# Designing a minibinder for a MarR family regulator

The target is a DNA-binding MarR family transcriptional regulator from Actinomycetota.

Target sequence: MDLAFLLAHASHVLSTELTAELAGLGITPRGSCVLSAALTGEKTQIQLADTCGLDKTTMVVTVDELEKAGLVERQTSPVDRRARIIVVTPQGREVHAKAADVVARVYEDVLSSLPADERDGLVRGLSRLVENRLSTPVACQRAPRRRM

Starting binder sequence: GDDDDDDEVIEDFSDLLFIGALVEPRINPSKEAQEKFFKKMKEQQKFIKENLEEFKEFRKKLQ

Nothing here is measured in a lab: all structures and outcomes are computer predictions.

## 1. Binder positions 47 and 58

What happens when the starting design takes p.Phe47Leu and p.Phe58Glu? Predicted affinity stays about the same, and the starting design remains the running best. Leu47 keeps the phenylalanine's contact with target Pro137 but loses Val138. Phe58 only grazes target Ala143, and Glu58 has no lasting partner. Neither ring seems essential here.

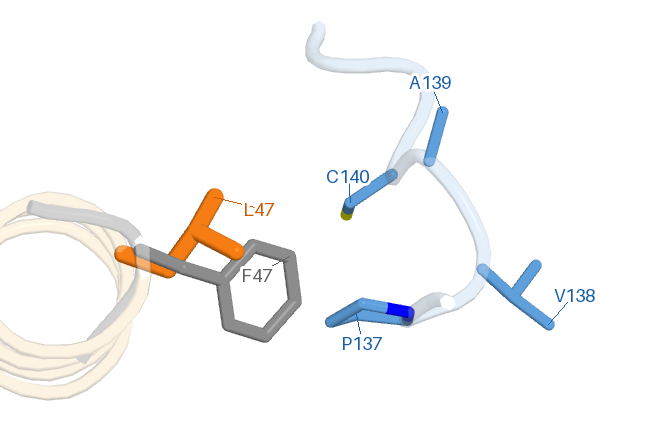
Change p.Phe47Leu beside target Pro137 to Cys140, with the old side chain gray, the new one orange and target residues blue. These views use one predicted model apiece and draw its polar contacts as dashes; the text follows the consensus of the predictions, so the two can differ.

## 2. Binder positions 18 and 23

How do p.Phe18Leu and p.Val23Ile fare in the first helix? Predicted binding is essentially unchanged, so neither is kept. Leu18 meets the same target residues as the phenylalanine: Pro29, Arg30, Cys33 and Leu54. Ile23 extends valine's contact with target Val103 to Ala104 and Tyr107, without a net gain for the pair.

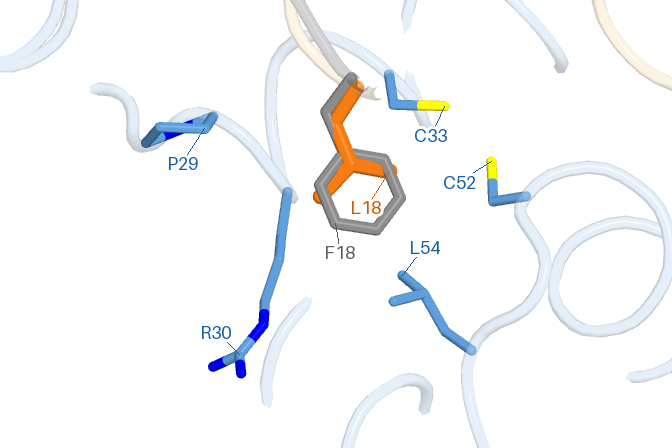
Change p.Phe18Leu among target Pro29, Arg30, Cys33 and Leu54.

## 3. Binder positions 23, 39, 45 and 62

What comes of combining p.Val23Met, p.Lys39Glu, p.Gln45Lys and p.Leu62Ile? Predicted affinity rises, and this variant becomes the running best. Met23 spreads from target Val103 onto Ala100 and Ala104, a nonpolar surface that plausibly suits its flexible chain. Lys45 settles against target Gly53, which glutamine only brushes, while positions 39 and 62 make no stable contact. Binder Arg26 also gains a hydrogen bond to the backbone of target Ala97. No single change can be credited.

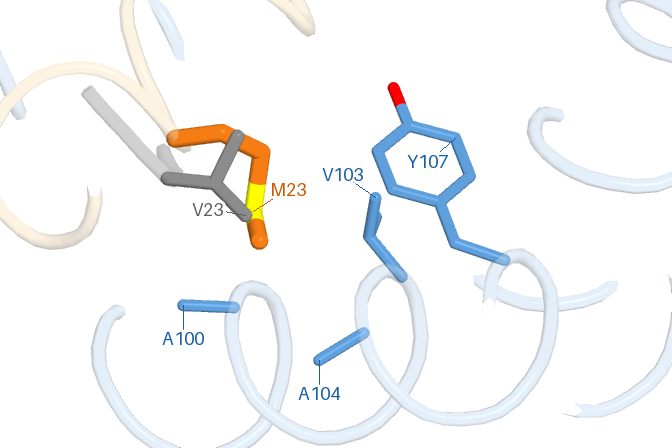
Change p.Val23Met against target Ala100, Val103 and Ala104.

## 4. Binder positions 15 and 51

What do p.Asp15Trp and p.Asn51Val do? Predicted binding is much weaker, and both are discarded. Asp15 rests on target Pro29; tryptophan adds Ser15, Leu18 and a hydrogen bond to Thr19. However, neighboring binder Leu16 loses target Ser11 and Ser15, suggesting crowding. Valine also cannot make Asn51's hydrogen bond to the backbone of target Cys140, so either change could be costly.

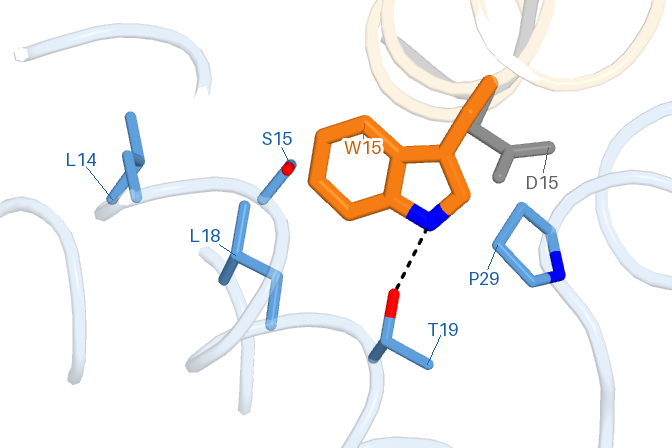
Change p.Asp15Trp near target Ser15, Leu18, Thr19 and Pro29.

## 5. Binder positions 41 and 54

How does the second helix respond to p.Met41Ala and p.Glu54Tyr? Predicted affinity falls sharply, leaving variant 3 as the running best. Met41 lies against target Cys33 and Cys52, which alanine is too short to reach. Tyr54 loses glutamate's faint touch on target Cys140. The missing methionine packing seems the likelier cause.

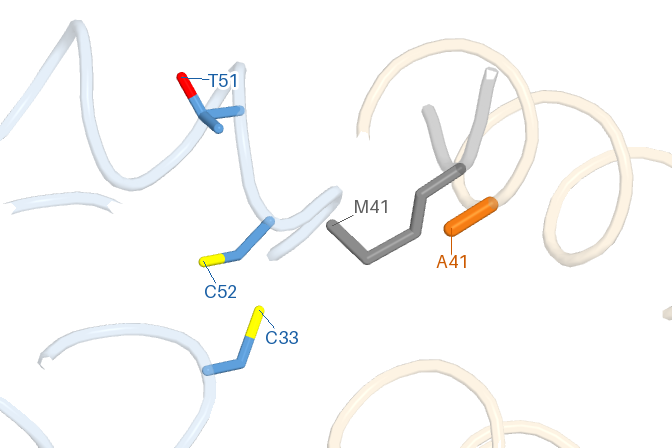
Change p.Met41Ala beside target Cys33, Thr51 and Cys52.

## 6. Binder positions 22, 23, 26 and 54

What follows from p.Leu22Ile, p.Met23Lys, p.Arg26Met and p.Glu54Met? Predicted binding is far weaker, and the set is dropped. The model cannot place this variant reliably, so its contacts are unknown. In the running best, Leu22, Met23 and Arg26 all gather around target Ala100, and Arg26 forms a salt bridge with target Asp101. Removing that charge while putting lysine on a nonpolar patch could plausibly disrupt the site.

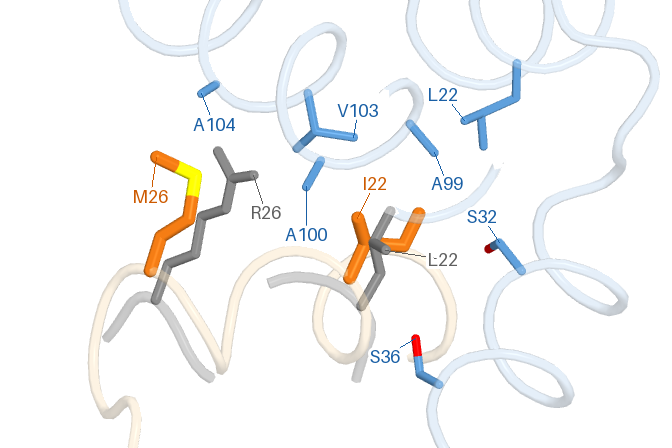
Changes p.Leu22Ile and p.Arg26Met near target Ser32, Ala99, Ala100 and Val103.

## 7. Binder positions 2, 38, 47 and 61

Where do p.Asp2Tyr, p.Phe38Met, p.Phe47Trp and p.Lys61Ser lead? Predicted affinity falls, and none is carried forward. Phe38 covers target Ser36, Ala37 and Thr51, but methionine retains only Thr51. Trp47, despite its size, holds target Pro137 while losing Val138 and Ala139. Positions 2 and 61 stay off the interface, so reduced packing at 38 or 47 may be responsible.

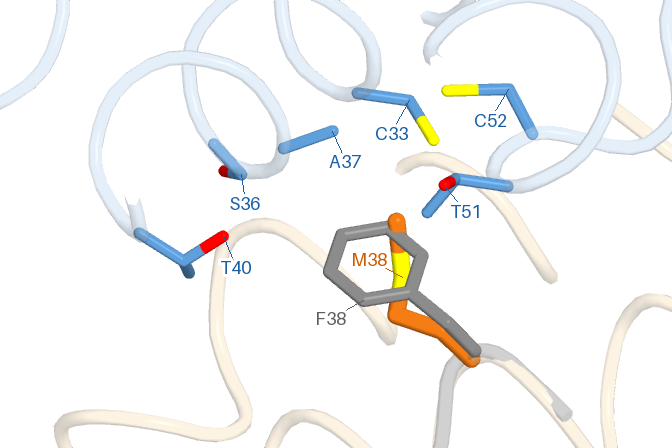
Change p.Phe38Met near target Ser36, Ala37 and Thr51.

## 8. Binder positions 15 and 18

What is the effect of p.Asp15Glu with p.Phe18Gln? The variant has much weaker predicted binding and is set aside. Glu15 stays on target Pro29 and adds a hydrogen bond to Ser15. Gln18 loses target Leu54 but hydrogen-bonds to the backbone of Arg30. These contacts do not explain so large a drop, though burying polar groups can cost more than new hydrogen bonds repay.

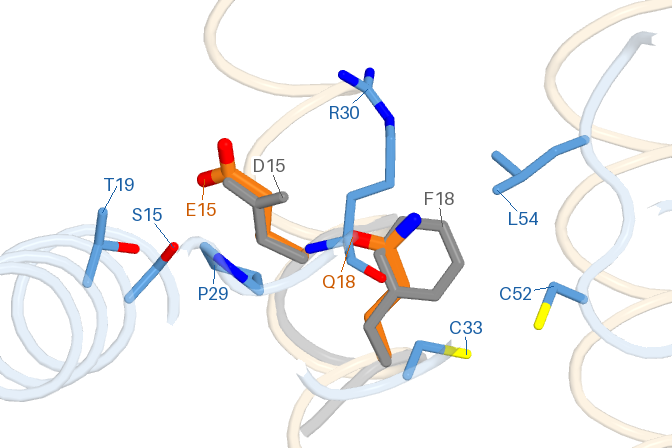
Changes p.Phe18Gln and p.Asp15Glu around target Ser15, Pro29, Arg30 and Leu54.

## 9. Binder positions 16 and 54

How do p.Leu16Val and p.Glu54Arg compare with the running best? Predicted affinity holds roughly level, and variant 3 stays. The shorter Val16 only skims target Ser11 and Ser15, where leucine sits snugly, and Arg54 gives up a marginal contact with target Cys140. Looser packing at 16 appears tolerable.

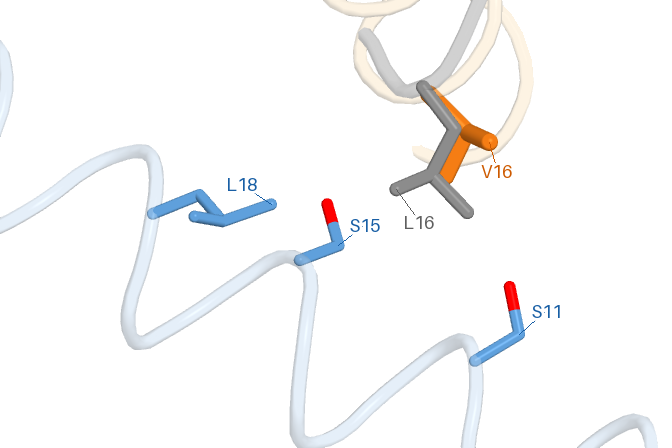
Change p.Leu16Val beside target Ser11, Ser15 and Leu18.

## 10. Binder positions 4 and 61

What happens with p.Asp4Lys and p.Lys61Trp, near opposite ends of the binder? Predicted binding is stronger, making this the running best. Position 4 has no stable target contact before or after. Lys61 has none either, but tryptophan reaches target Ala4 and Phe5, nonpolar partners for its broad ring. Binder Phe58 and Ile62 also gain target Ala8. This new patch probably helps, although the charge reversal at 4 is not tested separately.

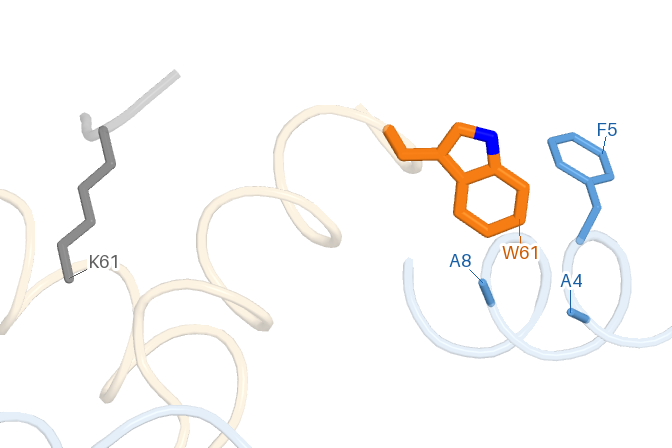
Change p.Lys61Trp by target Ala4, Phe5 and Ala8, with the old binder laid onto the new pose.

## 11. Binder positions 6, 18, 19 and 22

What results from p.Asp6Asn, p.Phe18Leu, p.Ile19Val and p.Leu22Ile? Predicted affinity falls steeply, so variant 10 remains the running best. Position 6 stays clear of the target, and Leu18 keeps the phenylalanine's partners. The smaller Val19 loses target Leu18 and Leu22, while Ile22 trades target His96 for Leu22. Binder Arg26 loses its backbone hydrogen bond too. Since leucine at 18 is tolerated in variant 2, suspicion rests on 19 and 22.

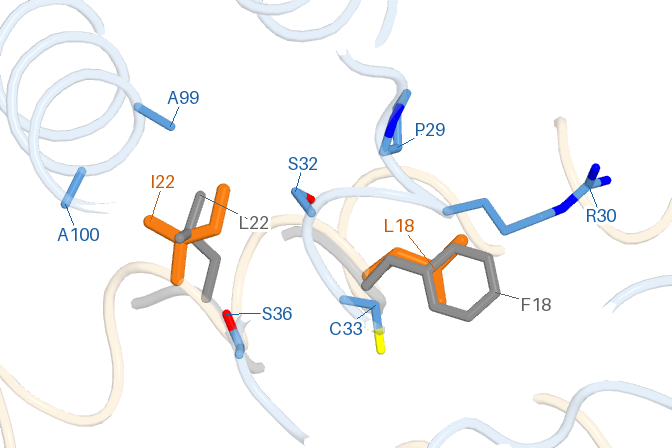
Changes p.Leu22Ile and p.Phe18Leu near target Pro29, Ser32, Cys33 and Ala100.

## 12. Binder positions 38 and 62

How does the design take p.Phe38Gly and p.Ile62Val? Predicted binding becomes far weaker, and neither is retained. Glycine abandons the ring's contacts with target Ser36, Ala37 and Thr51, and may also destabilize the helix. Val62 only grazes target Ala8 and His12, where isoleucine packs. Both changes remove nonpolar surface, most drastically at 38.

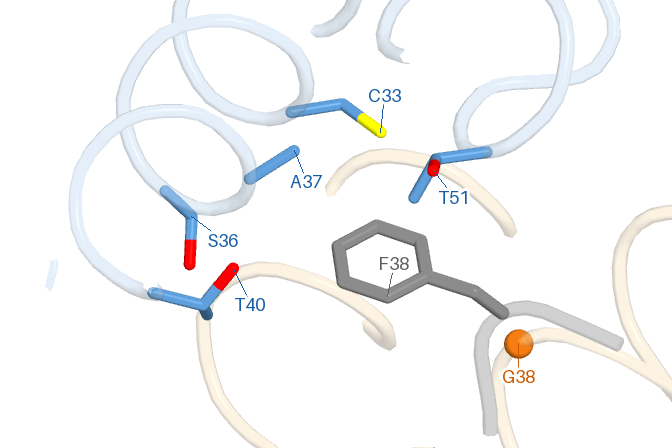
Change p.Phe38Gly near target Ser36, Ala37, Thr40 and Thr51.

## 13. Binder positions 15 and 41

What does p.Asp15Trp do when paired with p.Met41Leu? Predicted affinity falls, and the running best stands. Trp15 leaves target Pro29 for Ser15 and Leu18, and binder Leu16 again loses its serine partners, supporting the crowding idea. Leu41 keeps target Cys52 but misses Cys33. Binder Asp7 also approaches target Asp55, which may add repulsion.

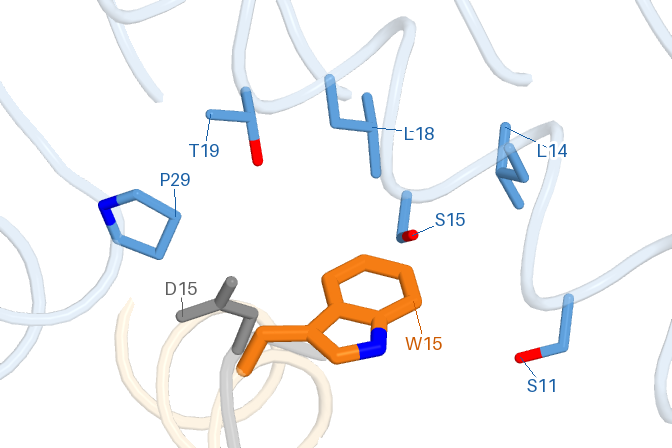
Change p.Asp15Trp among target Ser11, Ser15, Leu18 and Pro29.

## 14. Binder positions 11 and 16

What about p.Glu11Trp together with p.Leu16Tyr? Predicted binding is much weaker, so both are left behind. Trp11 lies against target Arg30 but cannot replace glutamate's salt bridge to it. Tyr16 loses leucine's contacts with target Ser11 and Ser15. As valine is tolerated there, the ring may be too bulky, but the two effects cannot be separated.

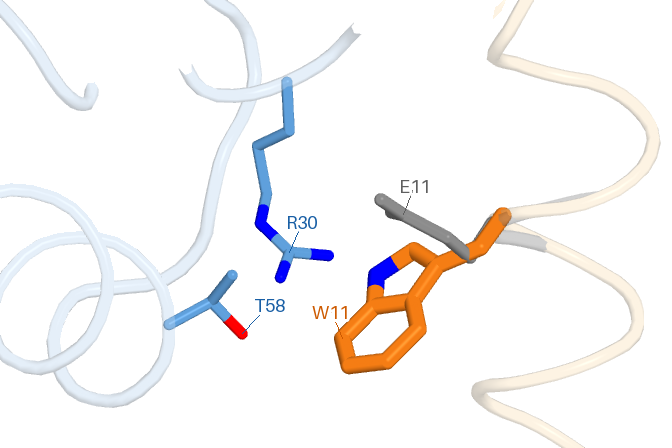
Change p.Glu11Trp beside target Arg30 and Thr58.

## 15. Binder positions 15 and 18

How do p.Asp15Asn and p.Phe18Asp perform? Predicted affinity rises, and the variant becomes the running best. Asn15 stays on target Pro29, and Asp18 keeps the ring's partners, target Pro29, Arg30 and Cys33. Shifting the negative charge from 15 to 18 may suit the positive Arg30, though no salt bridge from Asp18 appears. Binder Lys45 and Lys49 also gain hydrogen bonds to the backbones of target Cys52 and Gly53, respectively. Variant 8 shows that polarity alone is not enough.

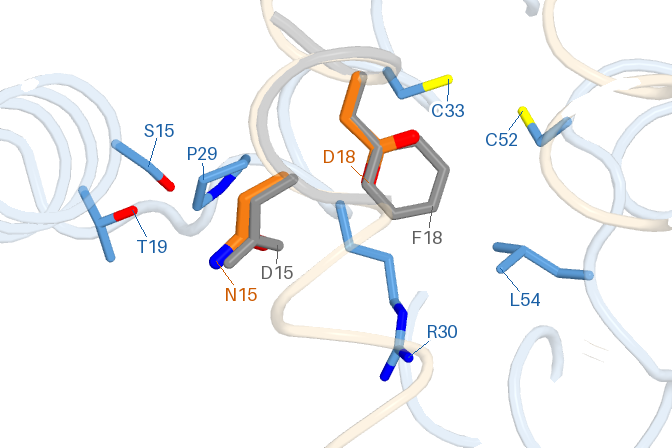
Changes p.Phe18Asp and p.Asp15Asn around target Pro29, Arg30 and Cys33.

## 16. Binder positions 21 and 41

What do p.Ala21Leu and p.Met41Asn bring? Weaker predicted binding results, and neither is adopted. Leu21 packs against target Cys33, which alanine only brushes, but the short, polar Asn41 loses both Cys33 and Cys52. The gain at 21 apparently cannot offset losing methionine.

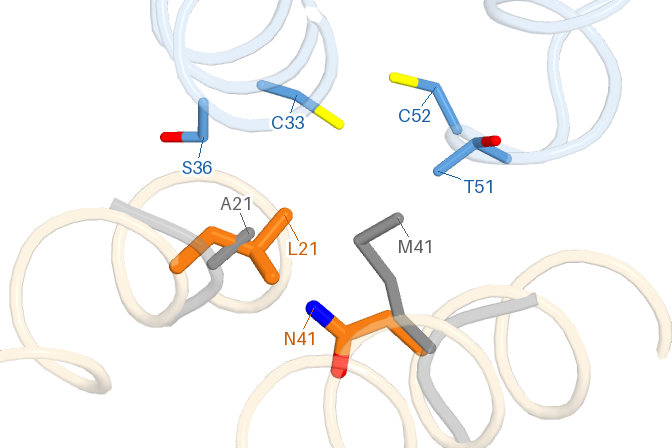
Changes p.Ala21Leu and p.Met41Asn near target Cys33, Ser36 and Cys52.

## The resulting design

Variant 15 is the best overall, with far stronger predicted binding than the start and a confidently modelled interface. It carries the changes from variants 3, 10 and 15.

Final binder sequence: GDDKDDDEVIEDFSNLLDIGALMEPRINPSKEAQEKFFEKMKEQKKFIKENLEEFKEFRKWIQ

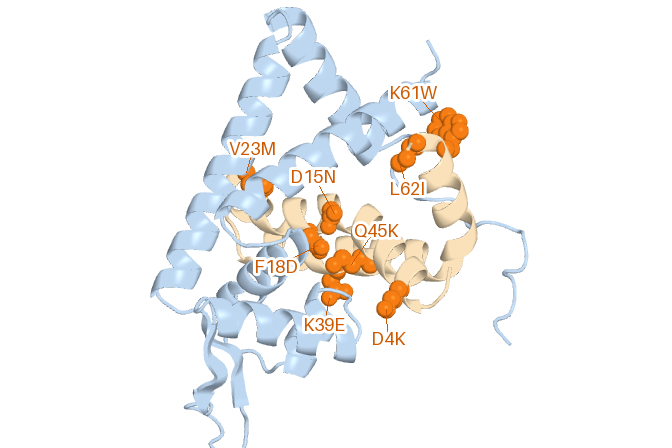
The whole final complex, target pale blue and binder pale orange, with side chains that differ from the start as orange spheres.

## What this target wants from a binder

The predictions favor a nonpolar core, although every change is tested in combination. On the binder's first helix, Ile19, Leu22 and Met23 cover the surface around target Leu18, Ala100 and Val103. On its second, aromatic Phe38 covers target Ser36, Ala37 and Thr51, and long, flexible Met41 spans target Cys33 and Cys52. Trp61 extends the interface to target Phe5.

Around this core, the predictions favor binder Arg26 and Lys42 opposite target Asp101 and Asp50, and binder Lys45 and Lys49 along the target backbone at Cys52 and Gly53. Near target Pro29 and Arg30, they favor keeping binder Glu11 and pairing the short Asn15 and Asp18.

They argue against large rings at binder positions 11, 15 and 16, isoleucine at 22, shrinking 19, and replacing Phe38 or Met41. Extra contacts or hydrogen bonds alone do not ensure stronger predicted binding.